# Designing a minibinder for an Fe2OG dioxygenase domain

The target is an Fe2OG dioxygenase domain-containing protein from Alphaproteobacteria.

Target sequence: MIEKQKIPETNIFLYRGFYSNQETLEVMKELKKEIEWKEVKIKLFGKEYLSPRLSAWYGEKSYKYSGYRWEQRPCPKSIIRIKKNIEKLTLLKFNGVLANLYRSGQDSMGWHSDDEKELGSQPIIASIVFGATRRFLLRDKKIKNKKKEIKFEDGDLMLMGSGVQKCWEHSIPKTAKSVGERINLTFRLIY

Starting binder: QKLTLEEFLELDFDEDDQLSFGEIMSLAEYLEKNIKEKSPNFKKAKDKLYAELKKIGFKEIDQ

All structures and binding effects described here are computed, and none has been measured.

## Candidate 1

Problem: How does the starting binder respond to L53M in helix 3 and I61L in its C-terminal loop?

Solution: The pair is predicted to be damaging. Binder Met53 trades the target's Ile42 for Leu44, while Leu61 loses target Tyr49. Binder Phe21 and Ala28 also lose hydrophobic contacts, suggesting a looser fit that cannot be pinned on either edit.

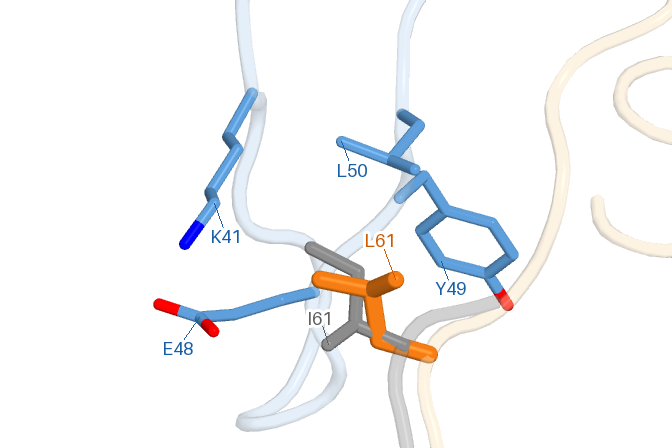
I61L is shown beside target Lys41, Glu48, Tyr49 and Leu50, with the old side chain gray, the new one orange and target residues blue. The close-ups each come from a single predicted structure, whose polar contacts are dashed; only those that persist from model to model count as bonds in the text.

## Candidate 2

Problem: What if I61L accompanies Y50F in helix 3?

Solution: Predicted affinity decreases. Without its hydroxyl, binder residue 50 keeps target Phe45 and Tyr49 but loses Leu44 and Lys47. Leu61 again misses target Tyr49. Thinner packing may outweigh a new hydrogen bond from binder Glu32 to the backbone of target Phe45.

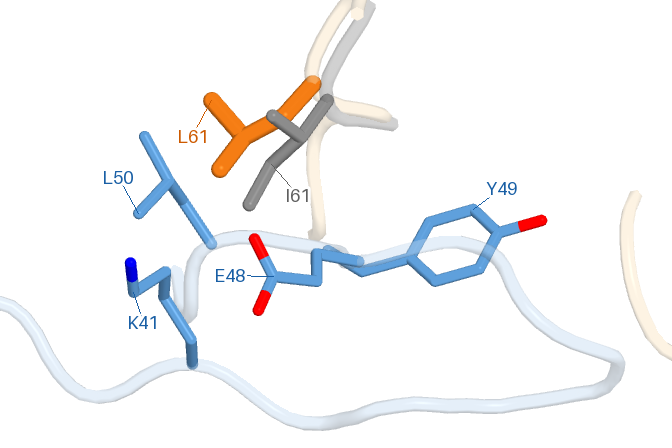
I61L is shown with target Lys41, Glu48, Tyr49 and Leu50.

## Candidate 3

Problem: What do A28Y in helix 2 and E60M in the C-terminal loop do?

Solution: They are predicted to be tolerated, leaving the starting design as the running best. Binder Tyr28 touches target Leu44 and Phe45, as alanine does. Met60 gives up glutamate's salt bridge to target Lys47 but still lies against Lys47 and Tyr49, so that charge pairing may be dispensable.

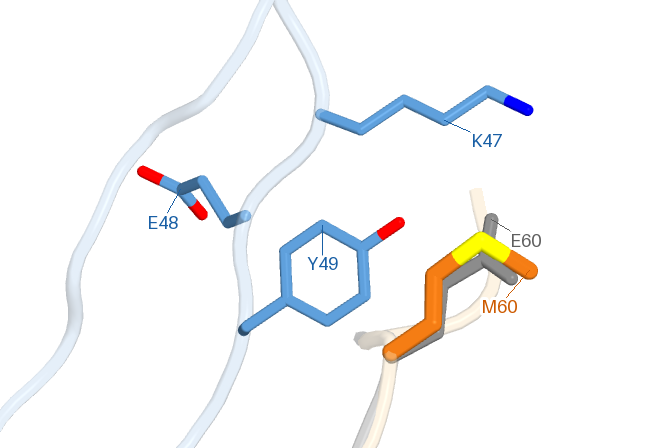
E60M is shown with target Lys47, Glu48 and Tyr49.

## Candidate 4

Problem: How does E60N fare alone?

Solution: It is expected to reduce affinity. The shorter asparagine keeps target Tyr49 but loses both the salt bridge and the packing with Lys47. Since methionine retains that packing in candidate 3, reach may matter more than charge.

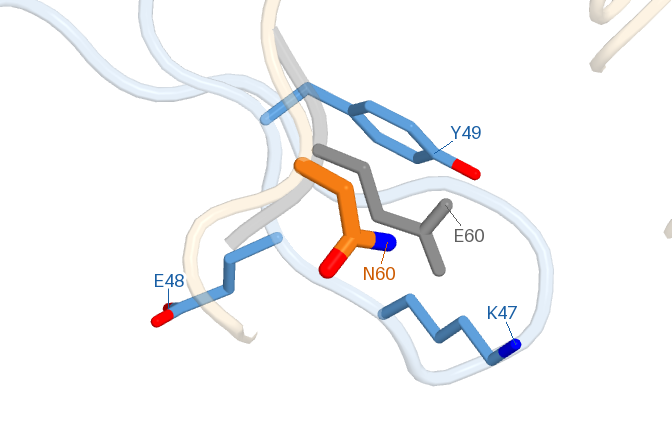
E60N is shown with target Lys47, Glu48 and Tyr49.

## Candidate 5

Problem: What follows from G57V, just after helix 3?

Solution: Predicted affinity decreases sharply, and the binder cannot be placed reliably. Binder Gly57 only grazes target Leu50, Pro52 and Ser108. Valine may crowd this space or resist a backbone turn that glycine allows, though neither explanation can be checked without a trustworthy pose.

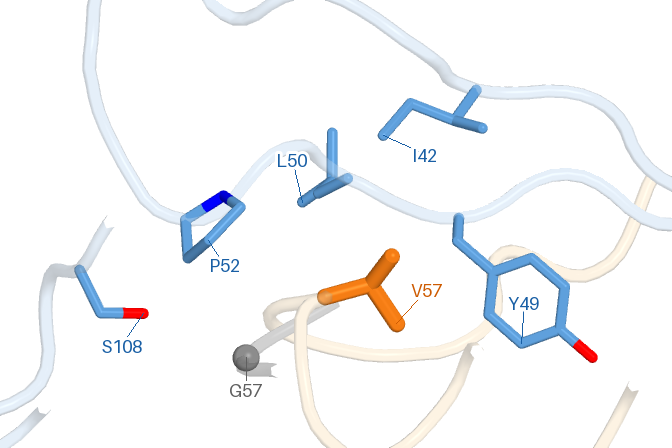
G57V is shown with target Ile42, Tyr49, Leu50, Pro52 and Ser108.

## Candidate 6

Problem: What is the effect of K46R in helix 3?

Solution: The edit is predicted to be advantageous and joins the running best. Like lysine, arginine rests against target Phe45, and its flat, charged tip may suit the aromatic ring better. Binder Tyr50 also gains a hydrogen bond to that residue's backbone, and binder Leu53 picks up target Leu44 as Ala28 loses it.

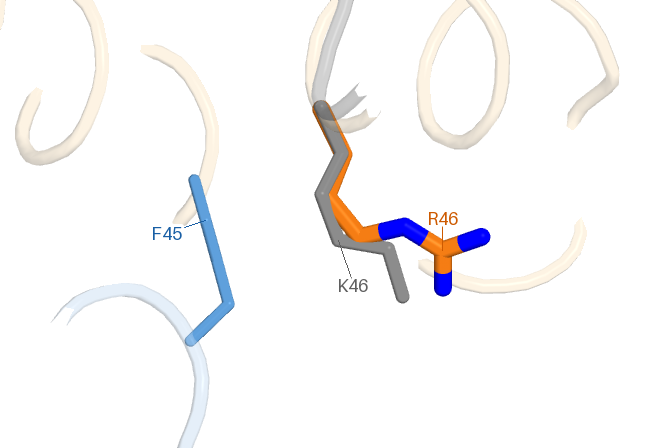
K46R is shown with target Phe45.

## Candidate 7

Problem: What happens with S20G, just before helix 2, and Y50W?

Solution: Together they are expected to enhance affinity, and both are carried forward. Binder Trp50 keeps tyrosine's contacts with target Leu44, Phe45, Lys47 and Tyr49, while the hydrogen bond moves from the backbone of Phe45 to that of Leu44. Gly20 largely gives up serine's contact with target Trp111, and binder Phe21 gains target Gly67. The broader tryptophan ring may fit better, but neither edit is tested alone.

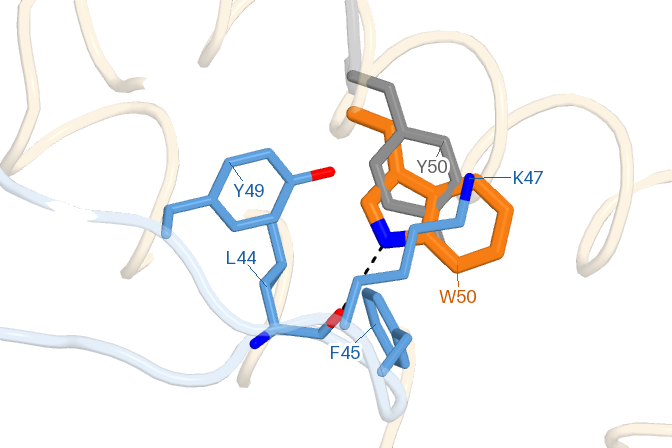
Y50W is shown with target Leu44, Phe45, Lys47 and Tyr49.

## Candidate 8

Problem: How does the running best respond to L53M with F58Y in the C-terminal loop?

Solution: Predicted affinity is about unchanged, and neither edit is kept. Both new side chains lose target Ile42, and Tyr58 also loses Leu50 while still covering Tyr49, Ser51 and Pro52. The contacts do not explain why these losses cost so little.

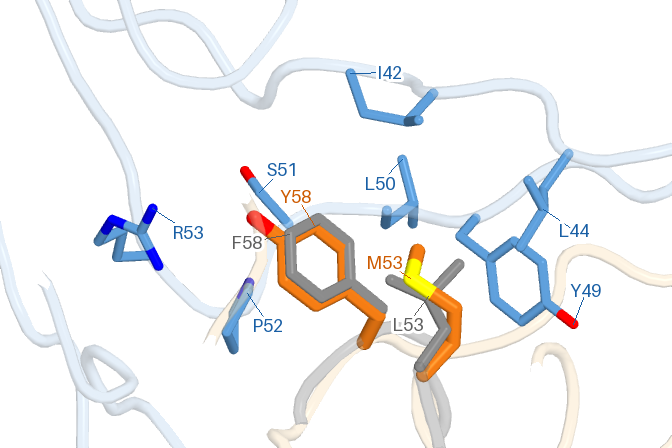
F58Y and L53M are shown with target Ile42, Leu44, Tyr49, Leu50, Ser51 and Pro52.

## Candidate 9

Problem: What about E32I in helix 2 with F58H?

Solution: This combination is predicted to be damaging. Ile32 packs against target Phe45, which glutamate only brushes, but His58 loses target Ile42 and Leu50. Tyr58 loses the same contacts in a tolerated pair, so histidine's smaller, more polar ring may be responsible, or Ile32 may carry its own cost.

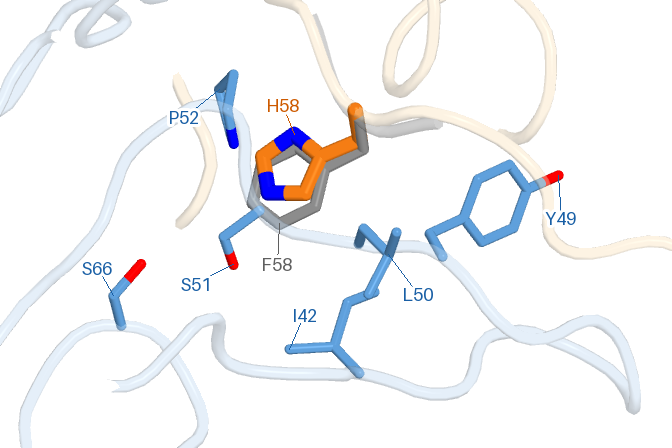
F58H is shown with target Ile42, Tyr49, Leu50, Ser51 and Pro52.

## Candidate 10

Problem: What results from pairing K54E in helix 3 with I61L?

Solution: The edits are predicted to be tolerated, and the running best stands. Binder Glu54 keeps lysine's packing against target Tyr49 and adds a hydrogen bond to it. This might offset Leu61 losing contact with the same tyrosine.

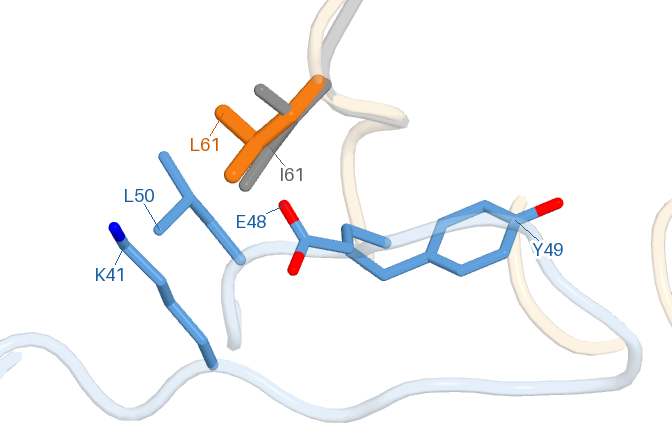
I61L is shown with target Lys41, Glu48, Tyr49 and Leu50.

## Candidate 11

Problem: What does L53M do by itself?

Solution: It is expected to reduce affinity greatly. Methionine touches target Ile42, Leu44 and Tyr49 just as leucine does, although binder Phe21 loses target Gly67 and binder Lys54 loses Tyr49. These shifts hardly explain so large a drop. The same edit is tolerated alongside F58Y, so its effect appears to depend on its neighbors.

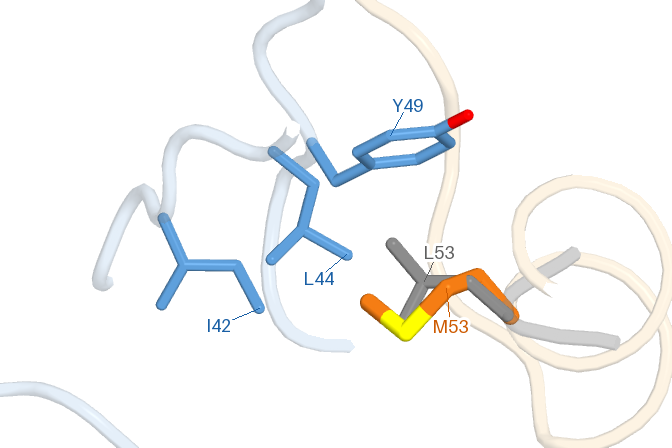
L53M is shown with target Ile42, Leu44 and Tyr49.

## Candidate 12

Problem: How do F21M in helix 2 and I61K fare together?

Solution: Predicted affinity decreases steeply. Binder residue 21 leaves target Ile42, Ser66 and Gly67 for Gly110, His112 and a backbone hydrogen bond with Trp111. Lys61 forms a salt bridge with target Glu48, but loses Tyr49 and Leu50 and sits near the similarly charged Lys41. Lost packing at either position could contribute.

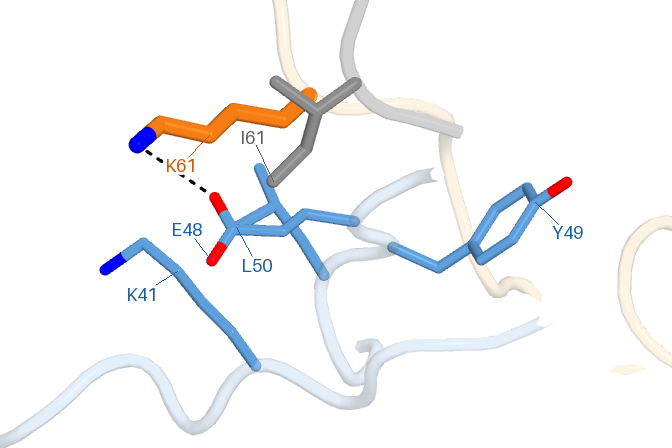
I61K is shown with target Lys41, Glu48, Tyr49 and Leu50.

## Candidate 13

Problem: What does F42Y in helix 3 change?

Solution: Predicted affinity holds steady, and the edit is not adopted. Either ring packs against target Phe45, and the added hydroxyl finds no new target partner, suggesting that the ring supplies what matters.

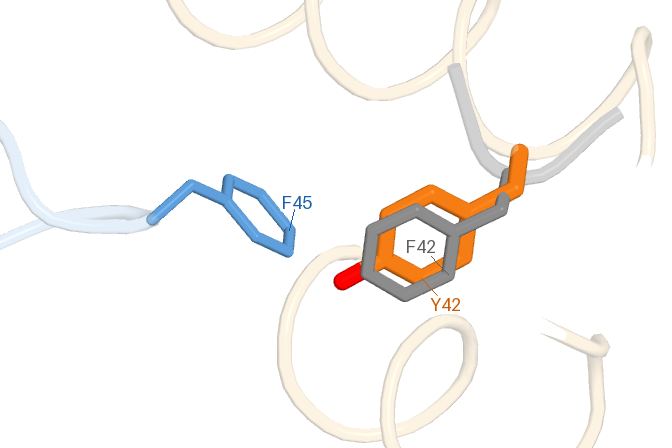
F42Y is shown with target Phe45.

## Candidate 14

Problem: What comes of the neighboring loop edits F58M and K59W?

Solution: They are predicted to be severely damaging. Met58 loses target Pro52. Trp59 keeps the backbone hydrogen bond with target Leu50, packs against Leu50 and Pro52, and removes a positive charge near Arg103. However, binder Trp50 loses packing with target Leu44, and binder Asp16 loses its hydrogen bond to target Lys147. Moving the ring along the loop may unsettle the wider interface.

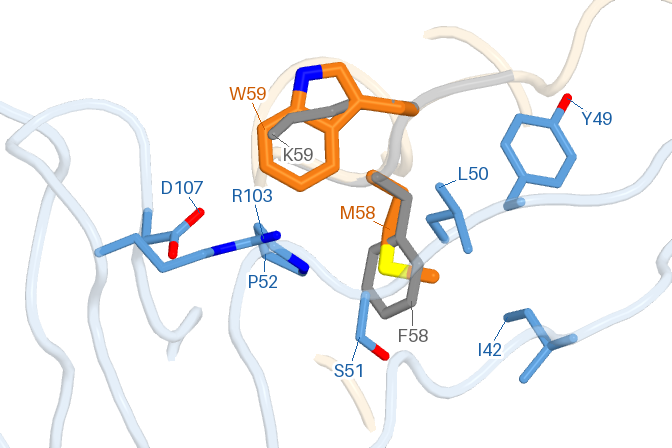
F58M and K59W are shown with target Ile42, Tyr49, Leu50, Ser51, Pro52 and Arg103.

## Candidate 15

Problem: What is the effect of G20T?

Solution: It is predicted to be tolerated, and glycine stays in the running best. Threonine packs against target Trp111, which glycine scarcely reaches. That contact therefore seems to add little.

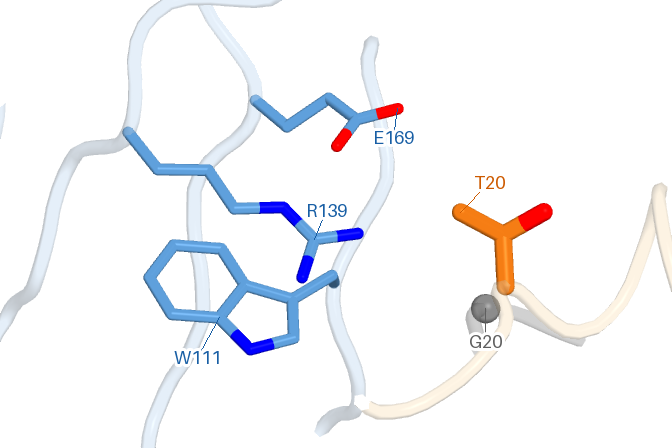
G20T is shown with target Trp111, Arg139 and Glu169.

## Candidate 16

Problem: How does the binder respond to F21N and A28S, both in helix 2?

Solution: The pair is expected to reduce affinity drastically, and no reliable pose emerges. In the running best, Phe21 lies against target Ile42, Ser66 and Gly67, and Ala28 against Phe45. Polar replacements plausibly weaken this packing, but their contacts and separate effects are unknown.

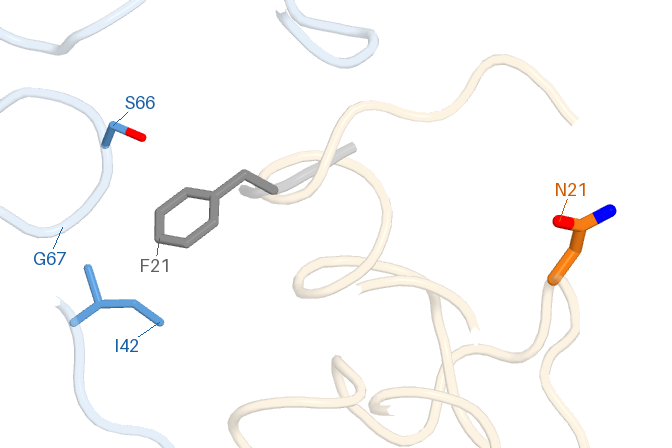
F21N, laid onto the earlier design's pose, is shown with target Ile42, Ser66 and Gly67.

## What this target wants from a binder

The overall best is candidate 7, carrying S20G, K46R and Y50W. Its interface is confidently modelled, and its predicted affinity is far above that of the starting design.

Final binder: QKLTLEEFLELDFDEDDQLGFGEIMSLAEYLEKNIKEKSPNFKKARDKLWAELKKIGFKEIDQ

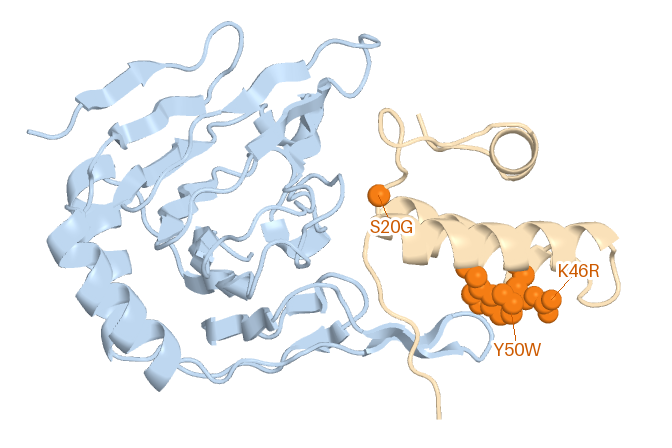
The whole final complex is shown with the target pale blue, the binder pale orange and the side chains that differ from the start as orange spheres.

The predictions favor a largely hydrophobic grip on the target's stretch from Lys41 to Pro52. Binder Ala28, Leu31, Phe42, Arg46, Leu49 and Trp50 surround target Phe45, while binder Met25 and Leu53 meet target Leu44. Arginine is preferred to lysine at binder position 46, and leucine is the safer choice at 53. Position 50 appears to suit a large ring that can donate a hydrogen bond, and position 21 a phenylalanine reaching target Ile42.

In the binder's C-terminal loop, the predictions favor glycine at 57, phenylalanine or possibly tyrosine at 58, a long side chain at 60 and a branched hydrophobic one at 61. Binder Lys59 and Ile61 form backbone hydrogen bonds with target Leu50 and Glu48. Binder positions 20 and 42 accept modest changes.

The edits to avoid, by these predictions, are G57V, E60N and L53M on its own. Replacing binder Phe21, or putting histidine or methionine at 58, also looks risky, although that evidence comes only from paired edits.